# Design review: an antibody Fv against a DUF6455 domain-containing protein

Target, a DUF6455 domain-containing protein from Roseobacteraceae: MKLFKKIDEHSNLMGTMSDKVGVDWSEVLAEHPDMAQKYRTAVMTCTHCKDVGECKGWLAENTEAPEAPDYCLNKDLLGKLAKG

Starting Fv, with heavy (HC) and light (LC) chains each numbered sequentially: VH: QVQLVESGGGVVRPGRSLRLSCAASGFPSKMIEANWVRQAPGKGLEWVAYIGEGGKLKYYRDSVKGRFTISRDDSKNTLYLQMNSLRTEDTAVYYCARLLFFYPEETGELSLTFVWGLGTTVTVSS VL: DIVMTQSPLSLSVTPGEPASISCRSSQSLLSSDGINNLDWYLQKPGHSPQLLIYLGSNRFSGVPDRFSGSGSGTEYTLKISRVEAEDVGVYYCMQSLDVSLTFGQGTKLEIK

Structure prediction before any mutation:
Amino acid sequence: MKLFKKIDEHSNLMGTMSDKVGVDWSEVLAEHPDMAQKYRTAVMTCTHCKDVGECKGWLAENTEAPEAPDYCLNKDLLGKLAKG
Amino acid sequence: QVQLVESGGGVVRPGRSLRLSCAASGFPSKMIEANWVRQAPGKGLEWVAYIGEGGKLKYYRDSVKGRFTISRDDSKNTLYLQMNSLRTEDTAVYYCARLLFFYPEETGELSLTFVWGLGTTVTVSS
Amino acid sequence: DIVMTQSPLSLSVTPGEPASISCRSSQSLLSSDGINNLDWYLQKPGHSPQLLIYLGSNRFSGVPDRFSGSGSGTEYTLKISRVEAEDVGVYYCMQSLDVSLTFGQGTKLEIK
């Protein structure tokens, strides 16, 4: 798989997961511009996910959720951001 | 190979407008982060504007806020800077800089950097 | 805004001799994920900036190993172990921690 397709896919997956658990990265970065590197790291972390098929299915079936699934490598980050 | 090419620079009088374009080749069509950075003659580098993923979040240097607008068209893989009410202090070479993820040869682990364009010159003079 | 301060602003170096450039930031560039958000660029005369060192200490592809970056937090150093004629230009540090990228003033390196 070409790297650019992988980045496009995982930036979309990470963004959609964030939305489902109540994290709007535009708002996070508007409030905390110094979190730019955390956003970039979250995209990279998502590219290491081994559960892409399950993630896509979960995202399609859930409008919102209190937390990301246990397999999500960004679960802890998104949990911290969602409380704010 | 990845490449960014700016265009749209020129010589204009104060108060006029210009629109800069930055065309990407070898990049993914969806920008994650993109910037304009400028360099006045004989001076250092100065950040101008930022546009984030999805195109919603935009930040501007204070001296250009209200006059410049950053935008993007993912279908053309092109970044724009609309520059209105130009002033002589806006005279500079304008570069675009885009976030790129890559695998470094030495580590093989996914990393990131900003890739810069070739620059386009804007001259604002009476 | 994060203020970046470089020193020296100019260097005149005999070929084969070492050079060292410092960059200081007004706040820590070390993000909570352990990344130092500091890059080094060389702008050769008539060219756009080219990346030398990214994220504190990582040498970019094709950059000679005589270039090295070190430091953390608020203080960073670029070293050239043996300056060559092709190293002439202006060196900039840049922080990428914040969405508003900011740069040091530049260090002009010349050959004696």

All structures and outcomes here are computed predictions, plausible but untested by experiment.

## 1. HC F102Y/LC S32A

This mutant is predicted to be a far worse binder than the parent, the starting Fv. LC Ser32 hydrogen-bonds to target Lys38, which an alanine side chain cannot do. HC Phe102 only grazes target Leu3, and tyrosine finds no stable contact. Packing on target Phe4 and Arg40 also thins. The missing hydrogen bond may contribute, but the mutations are not tested separately.

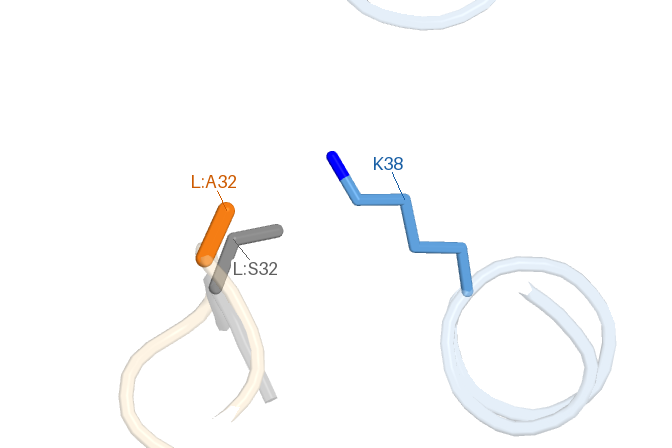
LC S32A beside target Lys38, with the old side chain gray, the new one orange and the target blue. Throughout, dashed lines are the polar contacts of just the one model drawn; a bond that most other predictions lack is treated as absent in the text.

## 2. HC L57I/L110R

With these mutations, predicted binding is severely compromised. In the parent, HC Leu57 rests on target Leu29 and Ala30, and HC Leu110 on target Leu3, Met44 and Thr47. The mutant cannot be placed reliably on the target. Arginine plausibly suits its largely nonpolar patch poorly, though the isoleucine may share the blame.

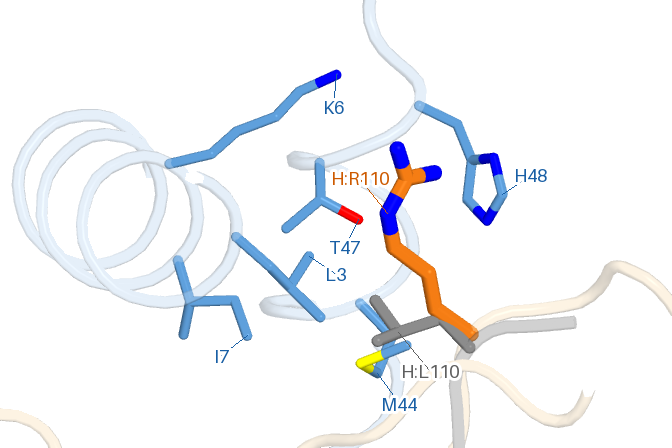
HC L110R near target Leu3, Met44 and Thr47.

## 3. HC L57N

Set against the parent, HC L57N is predicted to underperform. Asparagine gives up leucine's contacts with target Leu29 and Ala30 to lie against target Ser26 and hydrogen-bond to its backbone. LC contacts with target Asp34 and Gln37 also disappear. The polar bond apparently does not repay the lost hydrophobic packing.

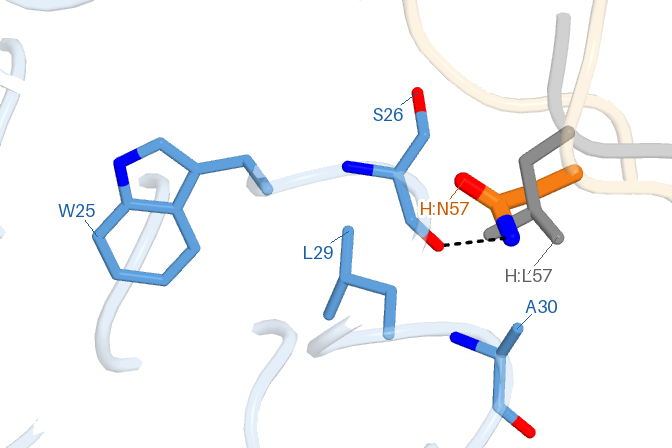
HC L57N with target Trp25, Ser26, Leu29 and Ala30.

## 4. HC I32L/LC S32D

This mutant is a better predicted binder and becomes the parent. LC Asp32 turns the hydrogen bond with target Lys38 into a salt bridge. HC Leu32, like isoleucine, only brushes the target, but its loop engages differently: HC Phe27 reaches target Met1, HC Ser29 meets target Phe4, and HC Lys30 gains a backbone hydrogen bond to target Asp8. Some earlier packing on target Leu3 and Phe4 is lost. Charge pairing, the new loop contacts or both could explain the gain.

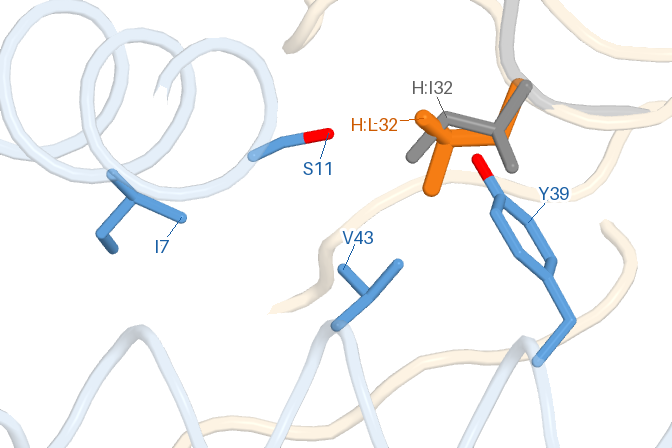
HC I32L among target Ile7, Ser11, Tyr39 and Val43.

## 5. HC K56T

If HC K56T is made, binding is expected to weaken. Lysine forms a salt bridge with target Asp24 and leans on target Ser26, whereas the short, neutral threonine offers only a hydrogen bond to Ser26. The newly acquired CDR-H1 contacts also vanish, so the cost may extend beyond the charge pair.

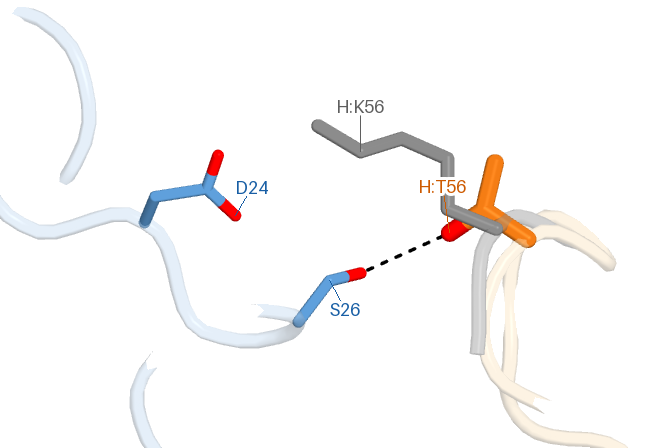
HC K56T beside target Asp24 and Ser26.

## 6. HC Y103T/F114Y

This pair is predicted to fall far short of the parent. HC Tyr103 covers target Leu3 and Phe4, and HC Phe114 lies against target Arg40. Threonine removes an aromatic surface, while tyrosine adds a hydroxyl near the arginine. Either could hurt, and the modelled complex is too uncertain to show how.

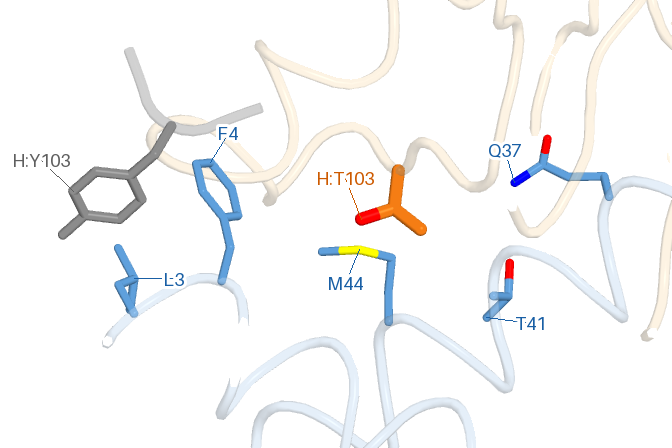
HC Y103T overlaid on the parent's pose, near target Leu3, Phe4 and Met44.

## 7. HC L32I/LC D98Q

The mutant is modelled as a worse binder than the parent. Locally both residues gain: HC Ile32 settles against target Tyr39, and LC Gln98 touches target Asp34 as well as Pro33. However, the CDR-H1 contacts gained in mutant 4 are lost. This suggests that HC Leu32 supports that loop arrangement, although the glutamine's share in the outcome is unknown.

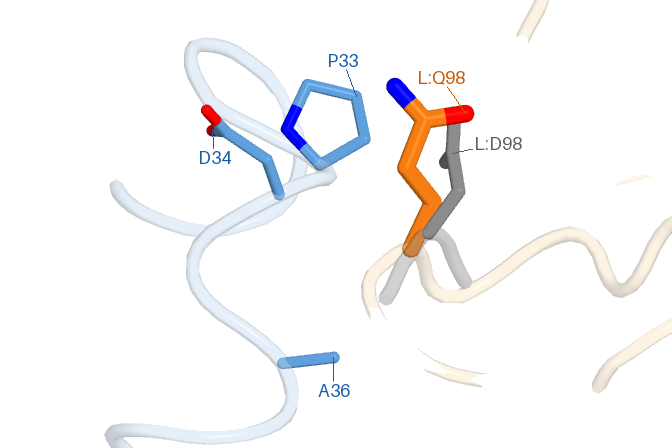
LC D98Q with target Pro33, Asp34 and Ala36.

## 8. HC Y50F/L112N

These mutations are expected to impair binding badly, and no dependable pose emerges. In the parent, HC Leu112 sits against target Arg40 and Met44, where polar asparagine may be a poor substitute. HC Tyr50 only skims target Leu29, but losing its hydroxyl cannot be assumed harmless.

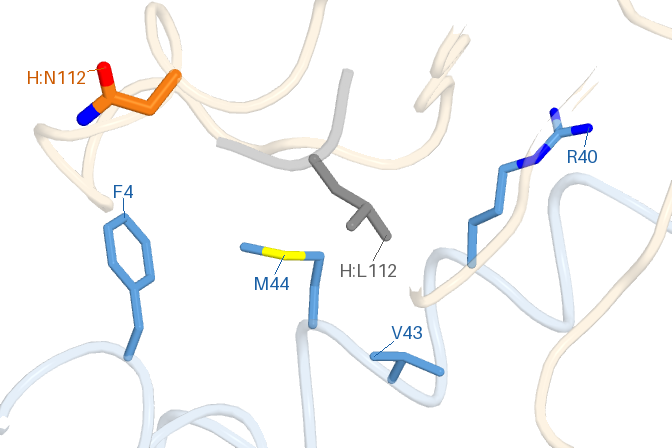
HC L112N overlaid on the parent's pose, near target Arg40, Val43 and Met44.

## 9. HC G52F

HC G52F is predicted to outperform the parent and is carried forward. Glycine makes no lasting contact, whereas phenylalanine nestles against target Trp25, Ser26, Leu29 and Tyr39. Filling this largely hydrophobic, aromatic site appears to outweigh the loss of packing by HC Glu53 on target Tyr39 and by HC Lys56 on target Ser26.

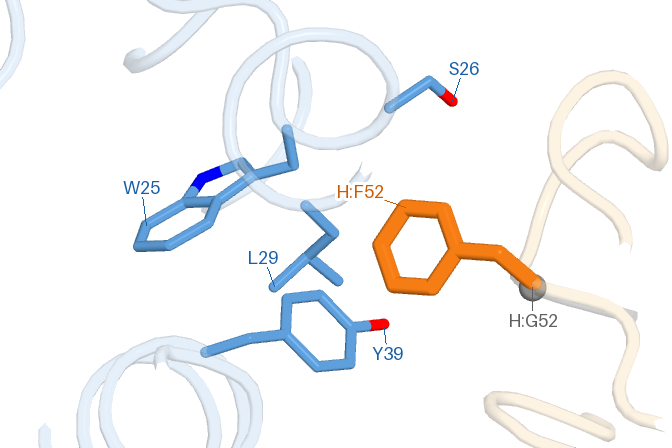
HC G52F among target Trp25, Ser26, Leu29 and Tyr39.

## 10. HC Y50I/LC N37Q

This mutant is a much poorer predicted binder than the parent. Glutamine lengthens LC Asn37, which already meets target Gln37, and isoleucine removes the HC Tyr50 ring near target Leu29. Without a trustworthy pose, the contacts cannot explain the decline.

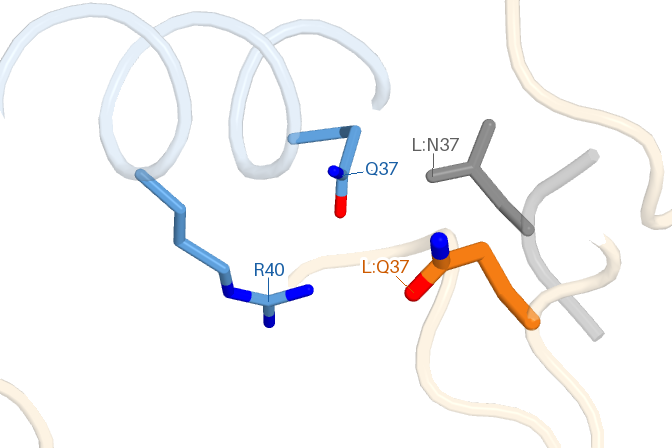
LC N37Q beside target Gln37 and Arg40.

## 11. HC Y50I

If HC Y50I is made alone, predicted binding again drops sharply, so it could account for the previous result. Tyrosine has only a glancing contact with target Leu29, and isoleucine has no stable one. Nearby, HC Phe52 loses target Trp25 and Ser26, and HC Leu57 loses target Ala30. The tyrosine probably braces these neighbors in position.

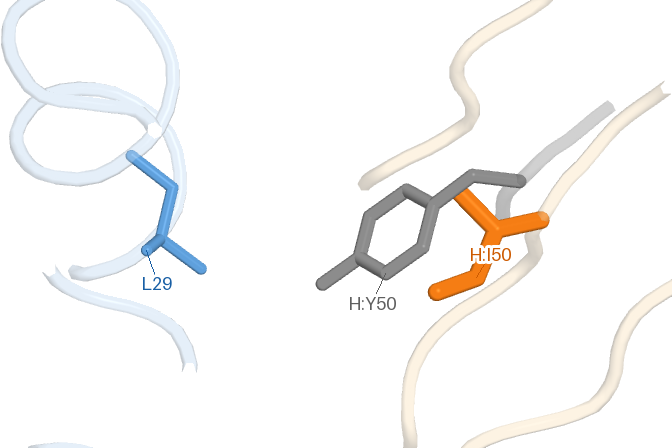
HC Y50I near target Leu29.

## 12. HC L112Y/LC V99A

This pair roughly matches the parent in predicted binding and is not kept. HC Tyr112 retains leucine's contacts with target Arg40 and Met44 but not Val43. LC Ala99 preserves both the packing on target Pro33 and the bond between their backbones, which needs no particular side chain. Both mutations may be tolerated, or their effects may cancel.

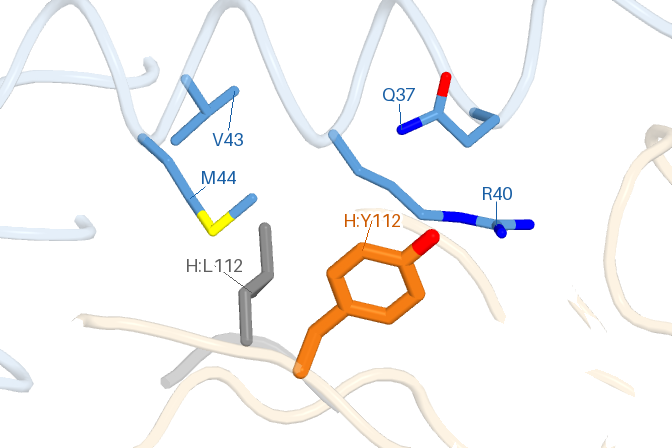
HC L112Y with target Gln37, Arg40, Val43 and Met44.

## 13. HC S111A

The HC S111A mutant is predicted to bind about as well as the parent, which stays. Either residue only brushes target Met44, and no other contact changes, so the hydroxyl seems dispensable.

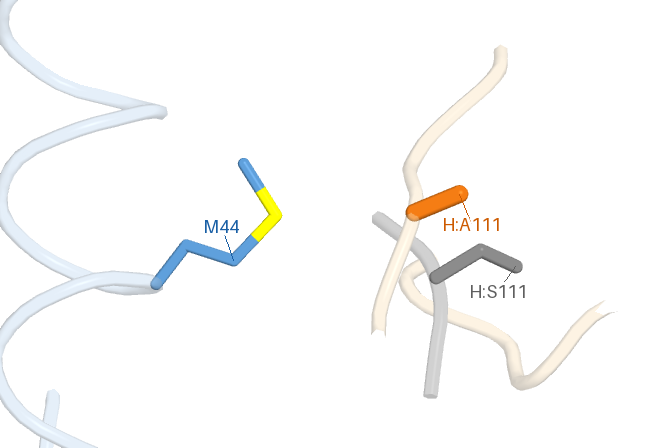
HC S111A near target Met44.

## 14. HC F114E

With HC F114E, binding is expected to suffer greatly. Phenylalanine lies against target Arg40, and although glutamate could in principle pair with arginine, it makes no persistent contact. HC Leu99 also loses target Arg40 and HC Phe101 loses target Ile7, while HC Phe102 picks up target Val43, Met44 and Thr47. Replacing the ring with a charge appears to rearrange CDR-H3.

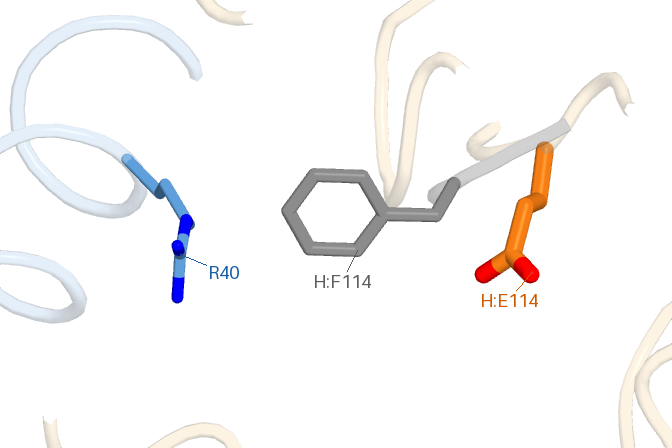
HC F114E beside target Arg40.

## 15. HC L112Y/LC S100R

This combination is predicted to outperform the parent and replaces it. HC Tyr112 again contacts target Arg40 and Met44. The long LC Arg100 side chain reaches target Pro33, where serine made no regular contact. LC Ser31 also gains packing on target Gln37, and LC Asp98 on target Asp34. Comparison with mutant 12 points toward the arginine, but LC V99A could have masked a benefit from tyrosine there.

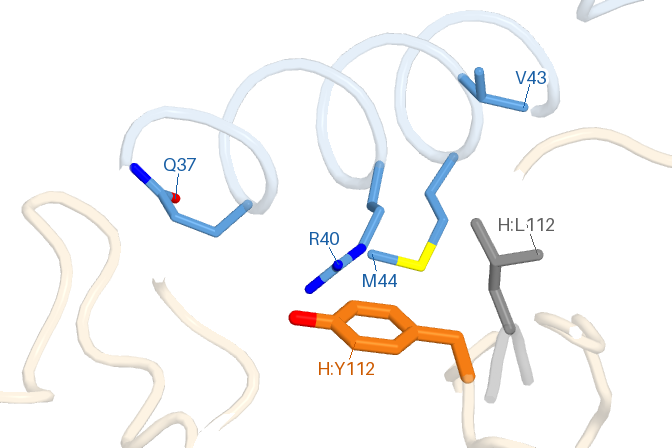
HC L112Y among target Gln37, Arg40, Val43 and Met44.

## 16. HC G54D/LC V99A

This mutant is a worse predicted binder than the parent. HC Asp54 adds a hydrogen bond to target Ser26 that glycine lacked, but HC Leu57 loses its packing there. LC Ala99 keeps the backbone bond to target Pro33 yet, unlike in mutant 12, no longer packs against it. Lost packing or the loss of glycine's flexibility could be responsible.

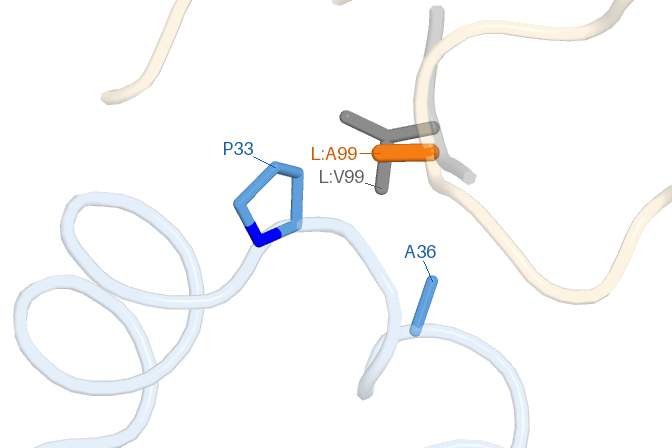
LC V99A beside target Pro33 and Ala36.

## The resulting design

Mutant 15 is the best overall and is predicted to bind far better than the starting Fv. It carries HC I32L/G52F/L112Y and LC S32D/S100R.

Final sequence: VH: QVQLVESGGGVVRPGRSLRLSCAASGFPSKMLEANWVRQAPGKGLEWVAYIFEGGKLKYYRDSVKGRFTISRDDSKNTLYLQMNSLRTEDTAVYYCARLLFFYPEETGELSYTFVWGLGTTVTVSS VL: DIVMTQSPLSLSVTPGEPASISCRSSQSLLSDDGINNLDWYLQKPGHSPQLLIYLGSNRFSGVPDRFSGSGSGTEYTLKISRVEAEDVGVYYCMQSLDVRLTFGQGTKLEIK

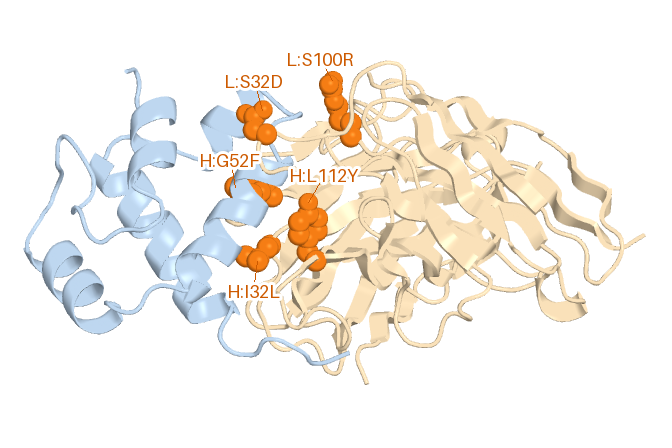
The final complex, with the target pale blue, the binder pale orange and the mutated side chains as orange spheres.

## What this target wants

The predictions favor hydrophobic and aromatic side chains around target Arg40 and Met44, supplied by HC Leu99, Phe101, Leu110 and Tyr112, with HC Glu33 pairing with the arginine. A second patch, around target Trp25, Leu29 and Tyr39, suits HC Phe52, the only gain traced to a single mutation, alongside HC Leu57. HC Tyr59 hydrogen-bonds to the target backbone there.

The favored light chain pairs LC Asp32 with target Lys38, bonds LC Asp33 to target Thr41, and surrounds target Pro33 with LC Asp98, Val99 and Arg100. HC Leu32 appears to help CDR-H1 engage the target near Asp8.

The predictions also favor keeping HC Tyr50, Lys56 and Phe114, even though they are not among the final design's main contacts. They argue against stripping out supporting aromatic rings, putting charged or polar groups at hydrophobic positions, and trading packing or a salt bridge for a hydrogen bond to target Ser26.